Stepwise changes to a minibinder against an archaeal protein

The target was an archaeal dinitrogenase iron-molybdenum cofactor biosynthesis domain-containing protein.

Target sequence: MSVTRVAIGTIGNKGLHDQVSEAFAKAKTFTLVNIEDNKVKDVKVVKNPAASMTHGRGPVVVQALLDHNVKVVIGSEFGPGISAMFDKHRIHRMKVKAKTPVMDVVKEFAFSFLKLCID

Starting binder sequence: MSKFLMADLYLIYAEYASDGKSHEEIKKRIKKELKKNGVKLSDKEVDKYIKFFKIAAEAWERDPDKMLEKMSKQ

Here is the predicted structure of the unmutated complex.
């Protein structure tokens, strides 16, 4: 049975009540959500280790997410450098609008999946 | 029906099915959620959604990485 760990770039530490940040690599926190048996489980908030950096965020962010076994990243924008690194490591990206409540992101993820299963 | 309600119904299905709830228990819970949101579906239409959710859940379990790849390309 596989666990899919999803990282959402967020502005604070409110878990499911938080909001999506403007740029993924510049997010203050990552809100980690596990999906097991098609259920959302285990909400965890971690600080972005690159949050205070002025440049070179991509490699730091990618390594931190790999250390947490993240398979999917969700954010409003992904720069080309970090995007290439996610692709290299087979980390999937999903875009949602900034300020979207994390609870709604979870529902967006579920619906995106259901949409594939139609027809 | 809105995409968020559809997602909520699927998540309810997945939780109840994982807990070993019967089809009738799942159906009762889904009907409760539909009523809460002001949506009326016939008994037959609710059964069709449950069948669809079961197929979707089985597809995910079969190859979740493939599903994620396809989702990222939408």
């Amino acid at each position: 049975m596989s666990v899919t760990r999803v990282a959402i770039g967020t502005i604070g530490n409110k878990g499911l009540h938080d909001q999506v940040s403007e740029a993924f690599a510049k997010a203050k926190t990552f809100t980690l959500v596990n999906i097991e048996d098609n259920k959302v489980k285990d909400v965890k908030v971690v600080k972005n280790p690159a949050a205070s950096m002025t440049h070179g965020r991509g490699p730091v962010v990618v390594q931190a997410l790999l250390d947490h076994n993240v398979k999917v990243v969700i954010g409003s924008e992904f720069g080309p450098g970090i995007s290439a690194m996610f692709d290299k490591h087979r980390i999937h990206r999903m875009k949602v609008k900034a300020k979207t409540p994390v609870m709604d992101v979870v529902k967006e993820f579920a619906f995106s999946f259901l949409k594939l299963c139609i027809d | 029906m809105s995409k968020f309600l559809m997602a909520d119904l699927y998540l309810i299905y997945a939780e109840y099915a994982s807990d070993g709830k019967s089809h009738e228990e799942i159906k009762k819970r889904i009907k409760k959620e539909l009523k809460k949101n002001g949506v009326k579906l016939s008994d037959k239409e609710v059964d069709k959604y449950i069948k669809f959710f079961k197929i979707a859940a089985e597809a995910w379990e079969r190859d979740p990485d493939k599903m994620l790849e396809k989702m990222s390309k939408q």

All structures and binding effects here are model predictions, and experiments might show otherwise.

The first step, F4→Q/W60→S, was predicted to bind far more weakly than the starting binder. In helix 1, F4 had rested against the target's D104, K107 and E108, while W60 in helix 3 had covered the target's F109 and F113. The variant could not be placed reliably on the target. Trading two aromatic rings for polar groups probably removed too much nonpolar contact.

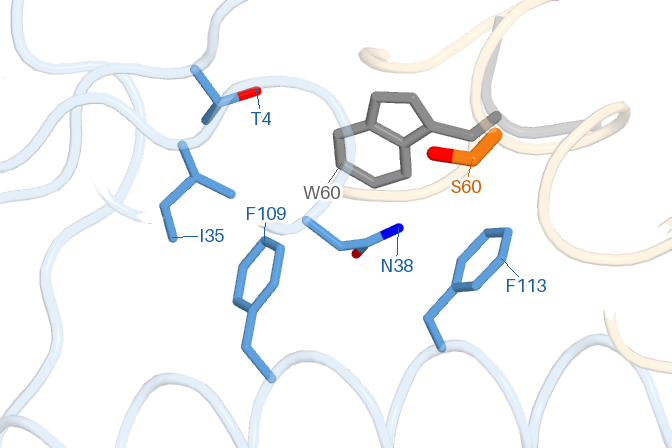
The binder's W60→S near target residues F109 and F113, with the old side chain gray, the new one orange and the target's residues blue. The close-ups each come from a single predicted structure, whose polar contacts are dashed; the text counts only contacts that most of the models share.

With S18→D/A56→F, computed binding went down sharply. S18 in helix 1 had hydrogen-bonded to the target's K39, and A56 in helix 3 had sat against the target's F113 and C117. No dependable complex emerged. A phenyl ring may not fit where a methyl group had, although the aspartate could also have contributed.

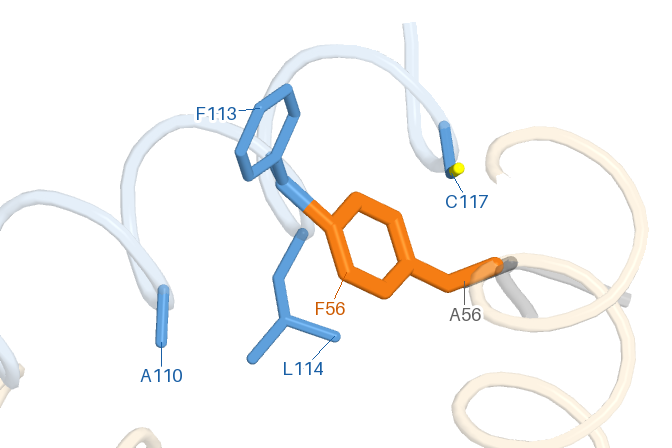
The binder's A56→F with target residues A110, F113, L114 and C117.

Two changes in helix 1, D8→N/A14→W, greatly reduced predicted binding. D8 had formed a salt bridge with the target's K107, and A14 had lain against the target's N38. The binding arrangement became uncertain, possibly because tryptophan crowded the loop carrying N38.

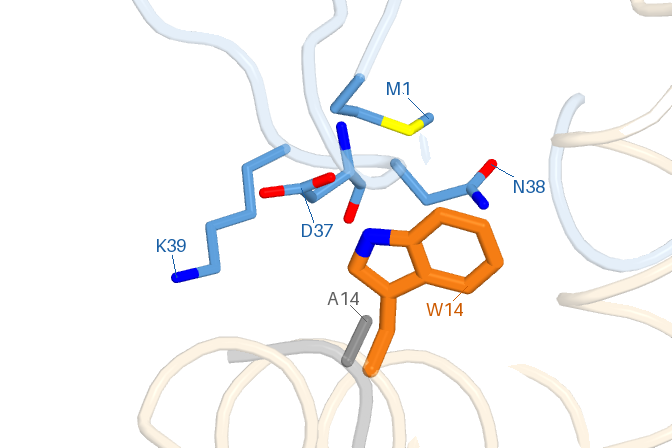
The binder's A14→W with target residues D37, N38 and K39.

The A56→I/L68→F variant was predicted to bind much more weakly. L68 in helix 4 had nestled among the target's T4, V72, H92 and F109. Both changes added nonpolar bulk, yet no convincing complex formed, suggesting that at least one site had little room to spare.

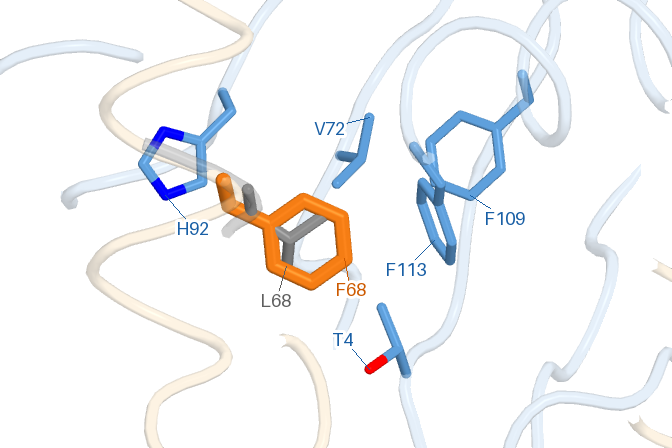
The binder's L68→F with target residues T4, V72, H92 and F109.

Predicted binding was reduced by F52→L/E69→R. F52 in helix 3 had spanned the target's L114, C117 and I118, whereas leucine reached only I118. In helix 4, arginine kept the glutamate's contact with the target's H92, but the salt bridge from binder D65 to target K71 disappeared. Poorer coverage of the nonpolar patch was a plausible cause.

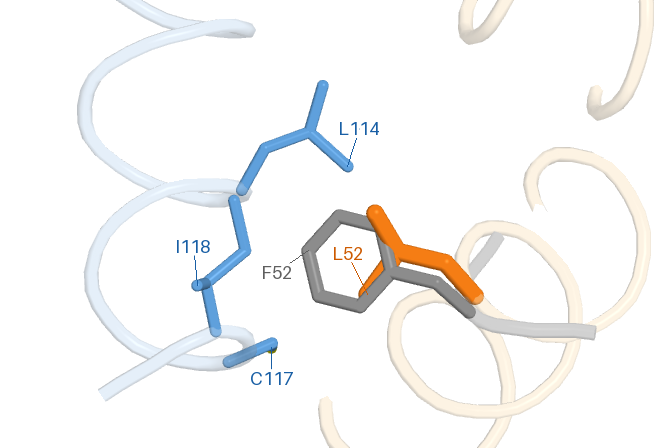
The binder's F52→L with target residues L114, C117 and I118.

The step A14→T/E61→N improved predicted binding. Threonine kept the contact with the target's N38 and added a hydrogen bond to its backbone. In helix 3, E61 had placed a negative charge near the target's acidic D37, while neutral asparagine only grazed that loop. The new bond, the relief of repulsion or both could explain the gain. This variant became the parent sequence.

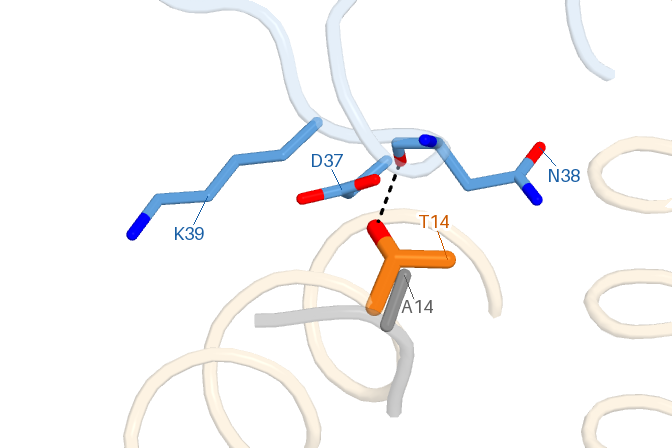
The binder's A14→T with target residues D37, N38 and K39.

After E15→D/D19→S in helix 1, predicted binding was essentially unchanged. D15 formed a salt bridge with the target's K39, which E15 had only brushed, while S19 gave up the bridge that D19 had made to the same lysine. One ion pair apparently substituted for another, and the parent sequence was kept.

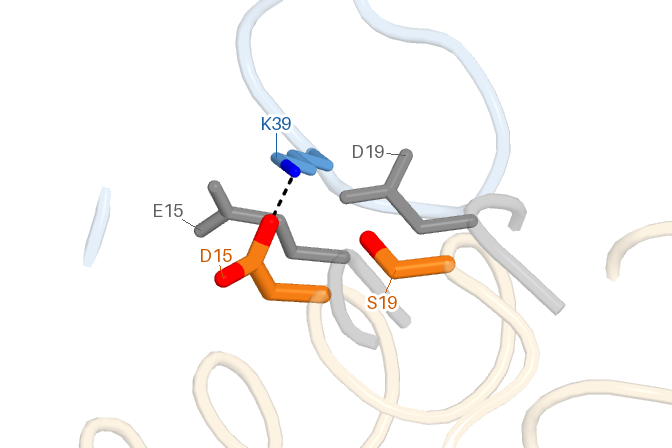
The binder's E15→D/D19→S with target residue K39.

Computed binding went down steeply with Y10→I/E15→T. Y10 in helix 1 had hydrogen-bonded to the target's N38 and lain against the target's F113 and L114. Isoleucine has neither its ring nor its hydroxyl, and the variant found no reliable position. Because E15 had made so little contact, the tyrosine was the likelier loss.

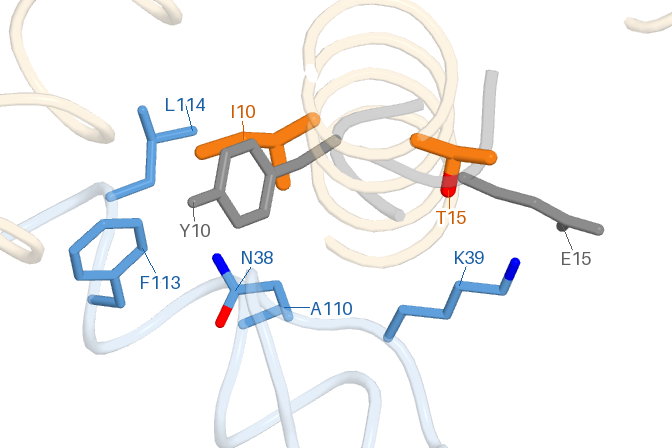
The binder's Y10→I/E15→T with target residues N38, K39, F113 and L114.

The L11→I/D65→M variant was predicted to bind more weakly than the parent sequence. L11 in helix 1 had touched the target's A110, but isoleucine, which branches closer to the backbone, made no lasting contact. In helix 4, methionine still met the target's K71 but could not replace the aspartate's salt bridge. Either loss may have mattered.

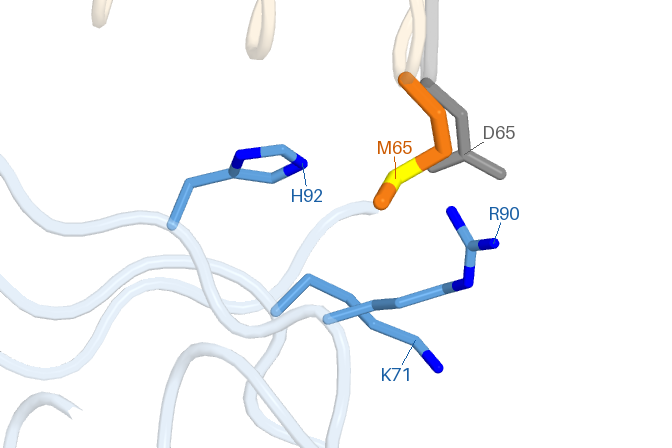
The binder's D65→M with target residues K71, R90 and H92.

F52→N/K70→A also reduced predicted binding. Like leucine before it, asparagine retained the target's I118 but lost L114 and C117. Alanine in helix 4 still touched the target's L116, as K70 had, though the nearby binder residues S72 and Q74 lost interactions. The result again suggested that position 52 needed a broad nonpolar side chain.

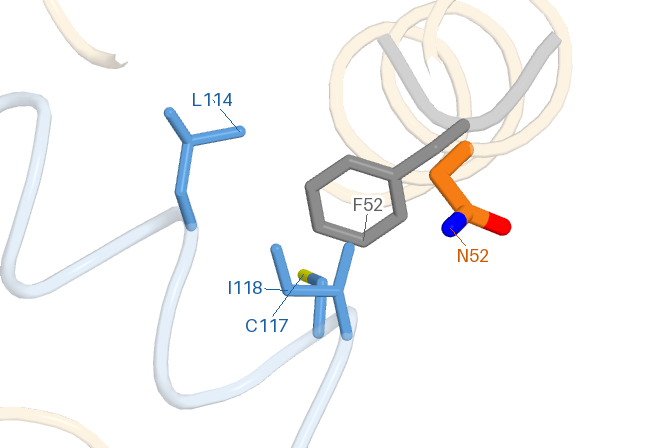
The binder's F52→N with target residues L114, C117 and I118.

With K3→Y/T14→Q, computed binding went down. Near the start of helix 1, tyrosine kept the lysine's contact with the target's F111 but lost its salt bridge to the target's E108. Glutamine preserved both of threonine's interactions with the target's N38. The missing charge was the more visible defect, although a cost from the longer glutamine could not be excluded.

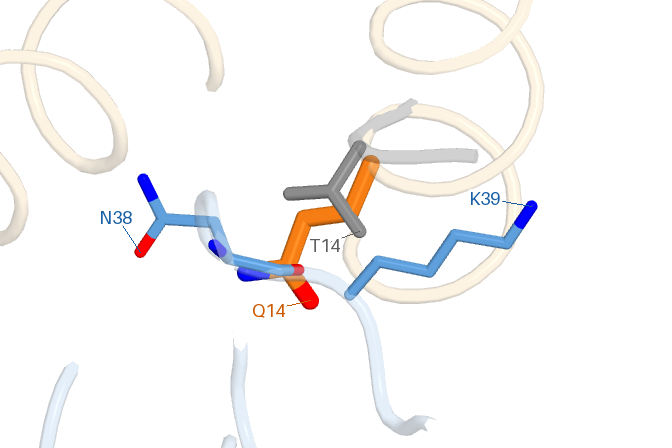
The binder's T14→Q with target residues N38 and K39.

Predicted binding was greatly reduced by L68→R/E69→M in helix 4. L68 had fitted against the target's V72, H92 and F109, with E69 also touching H92. The variant had no well-defined binding mode. Arginine probably suited this largely nonpolar site poorly, since burying a charge is costly.

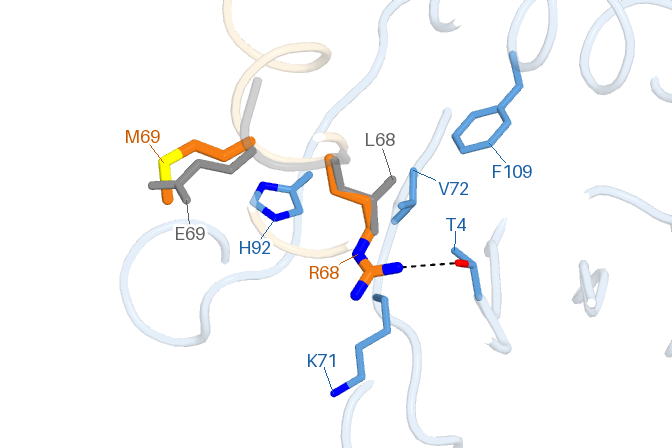
The binder's L68→R/E69→M with target residues V72, H92 and F109.

S18→Y/E69→Q left predicted binding about the same. Where serine had touched only the target's K39, tyrosine also reached D37 and hydrogen-bonded to K41 of the target. Glutamine, meanwhile, lost most of the glutamate's contact with the target's H92. The effects may have canceled or simply been small, and neither change was carried forward.

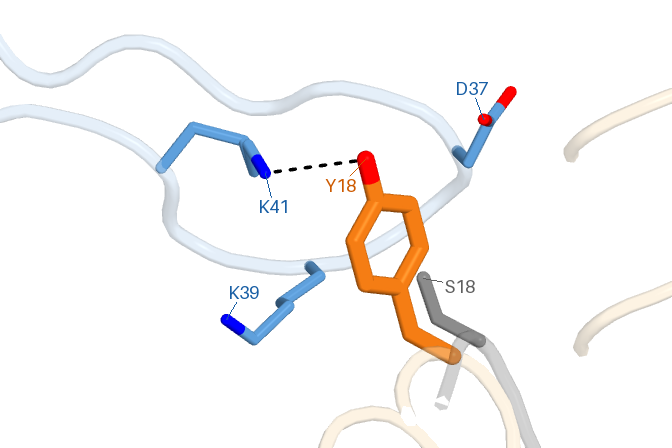
The binder's S18→Y with target residues D37, K39 and K41.

The step S18→E/Q74→D sent computed binding far down. E18 formed salt bridges with the target's K39 and K41, but came close to the target's negative D37. The binder's T14 lost its hold on N38, and D19 lost its bridge to K39. At the binder's C-terminus, aspartate gave up the glutamine's hydrogen bonds to the target's S112 and its contact with L116. These losses evidently outweighed the new ion pairs.

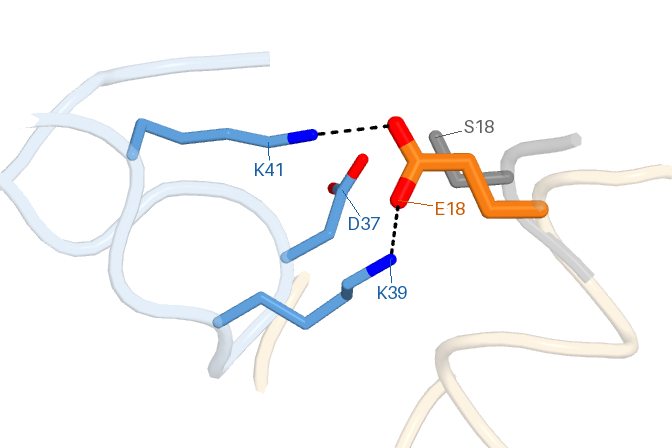
The binder's S18→E with target residues D37, K39 and K41.

The K3→R/D8→G variant was predicted to bind more tightly. Arginine kept the lysine's interactions with the target's E108 and F111, while glycine gave up the salt bridge to the target's K107. Binder A7 gained contact with F111, but F4, M6 and F53 each lost a contact. This exchange did not clearly explain the gain, though the K107 bridge appeared dispensable. The variant became the parent sequence.

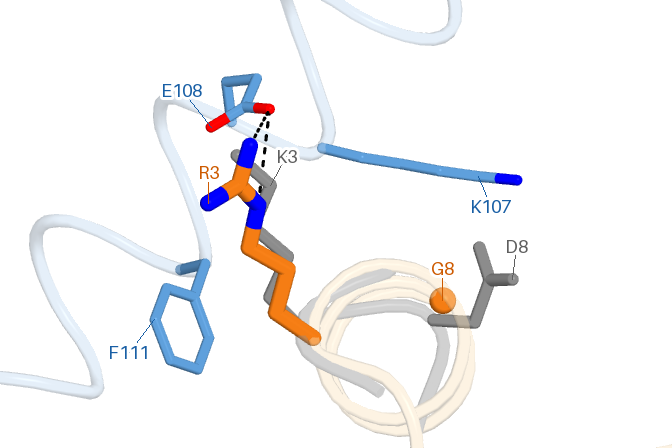
The binder's K3→R/D8→G with target residues K107, E108 and F111.

Y10→T/M71→F greatly reduced predicted binding. M71 in helix 4 had lain among the target's F109, S112, F113 and L116, a site that may suit a flexible chain better than a rigid ring. Threonine was also probably too short to bridge the target's N38 and F113 as Y10 had. No trustworthy complex emerged to distinguish these explanations.

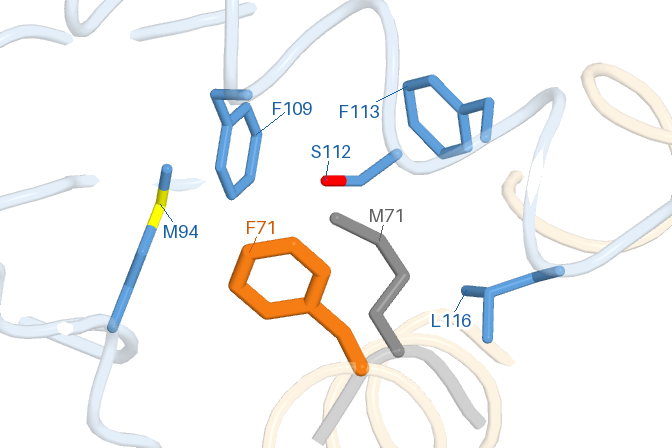
The binder's M71→F with target residues F109, S112, F113 and L116.

Computed binding went down sharply with F52→L/A57→G in helix 3. Leucine again lost the target's L114 and C117, while glycine, like alanine, hardly reached the target's N38. The contacts did not explain why the drop was larger than with F52→L/E69→R. Glycine may have loosened the helix, although the parent sequence also differed.

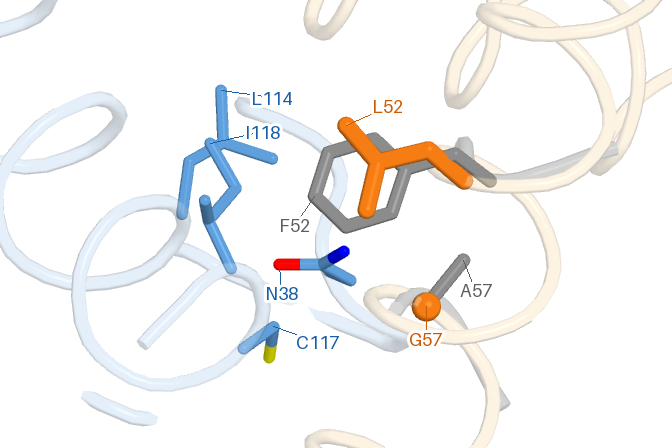
The binder's F52→L/A57→G with target residues N38, L114, C117 and I118.

With F4→L/A7→G, the binder was predicted to bind more tightly. Leucine preserved the contacts with the target's D104 and E108, while glycine lost most of alanine's contact with the target's K107 and F111. Binder R3, M6 and L11 gained packing against E108, F111 and V106, respectively. Smaller side chains may have let helix 1 settle more snugly, and both changes entered the parent sequence.

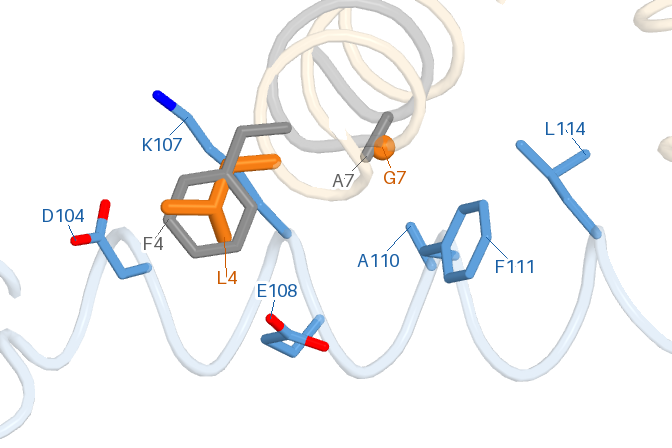
The binder's F4→L/A7→G with target residues D104, K107, E108 and F111.

Predicted binding was practically unchanged by S18→T/K70→R. Threonine still touched the target's K39 but lacked serine's hydrogen bond, and arginine met the target's L116 as lysine had. These conservative changes seemed to matter little, and the parent sequence stayed as it was.

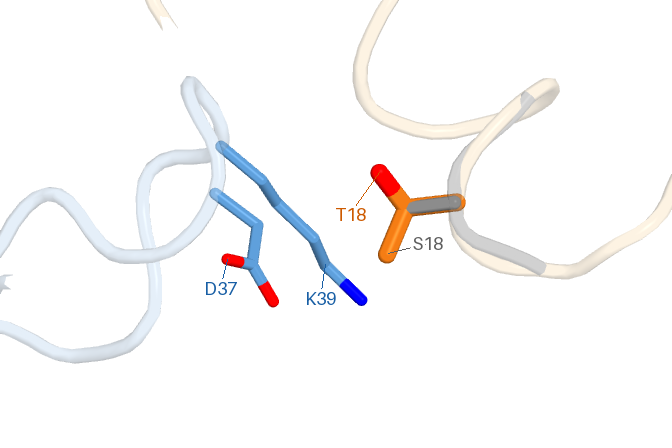
The binder's S18→T with target residues D37 and K39.

The best design overall carried K3→R/F4→L/A7→G/D8→G/A14→T/E61→N. It had a confidently modelled interface and was predicted to bind far more tightly than the starting binder.

Final binder sequence: MSRLLMGGLYLIYTEYASDGKSHEEIKKRIKKELKKNGVKLSDKEVDKYIKFFKIAAEAWNRDPDKMLEKMSKQ

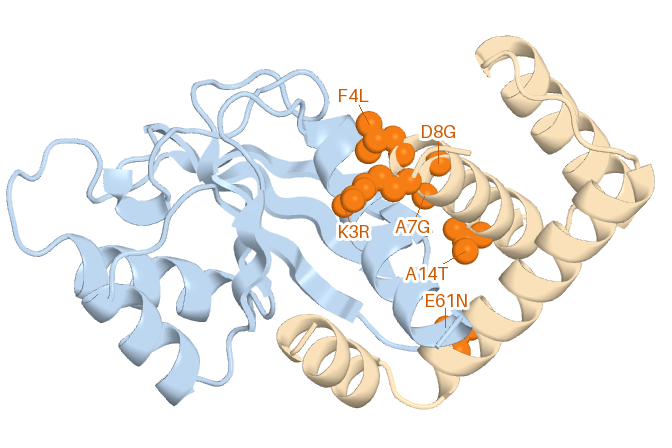
The whole final complex, with the target pale blue, the binder pale orange and the side chains that differ from the start as orange spheres.

Because changes came in pairs, the preferences at single positions remain inferences. The predictions favor a binder that covers the nonpolar face of the target's C-terminal helical region, especially F109, F113, L114 and C117. Aromatic residues at binder positions 10, 52 and 60 carried much of this contact, alongside a small A56, an aliphatic L68 and a flexible M71. In helix 1, leucine at 4 and 11 and glycine at 7 and 8 suited the modelled fit.

Around that core, the predictions favor a positive residue at binder position 3 for the target's E108, threonine at 14 for the backbone of N38, and a neutral residue at 61 near D37. They also support keeping an acid at 15 or 19 for the target's K39, aspartate at 65 for K71, and glutamine at 74 for S112. They argue against shrinking the core aromatics, adding bulk at 14, 56, 68 or 71, burying a charge at 68, and placing an acid at 18, beside the target's D37.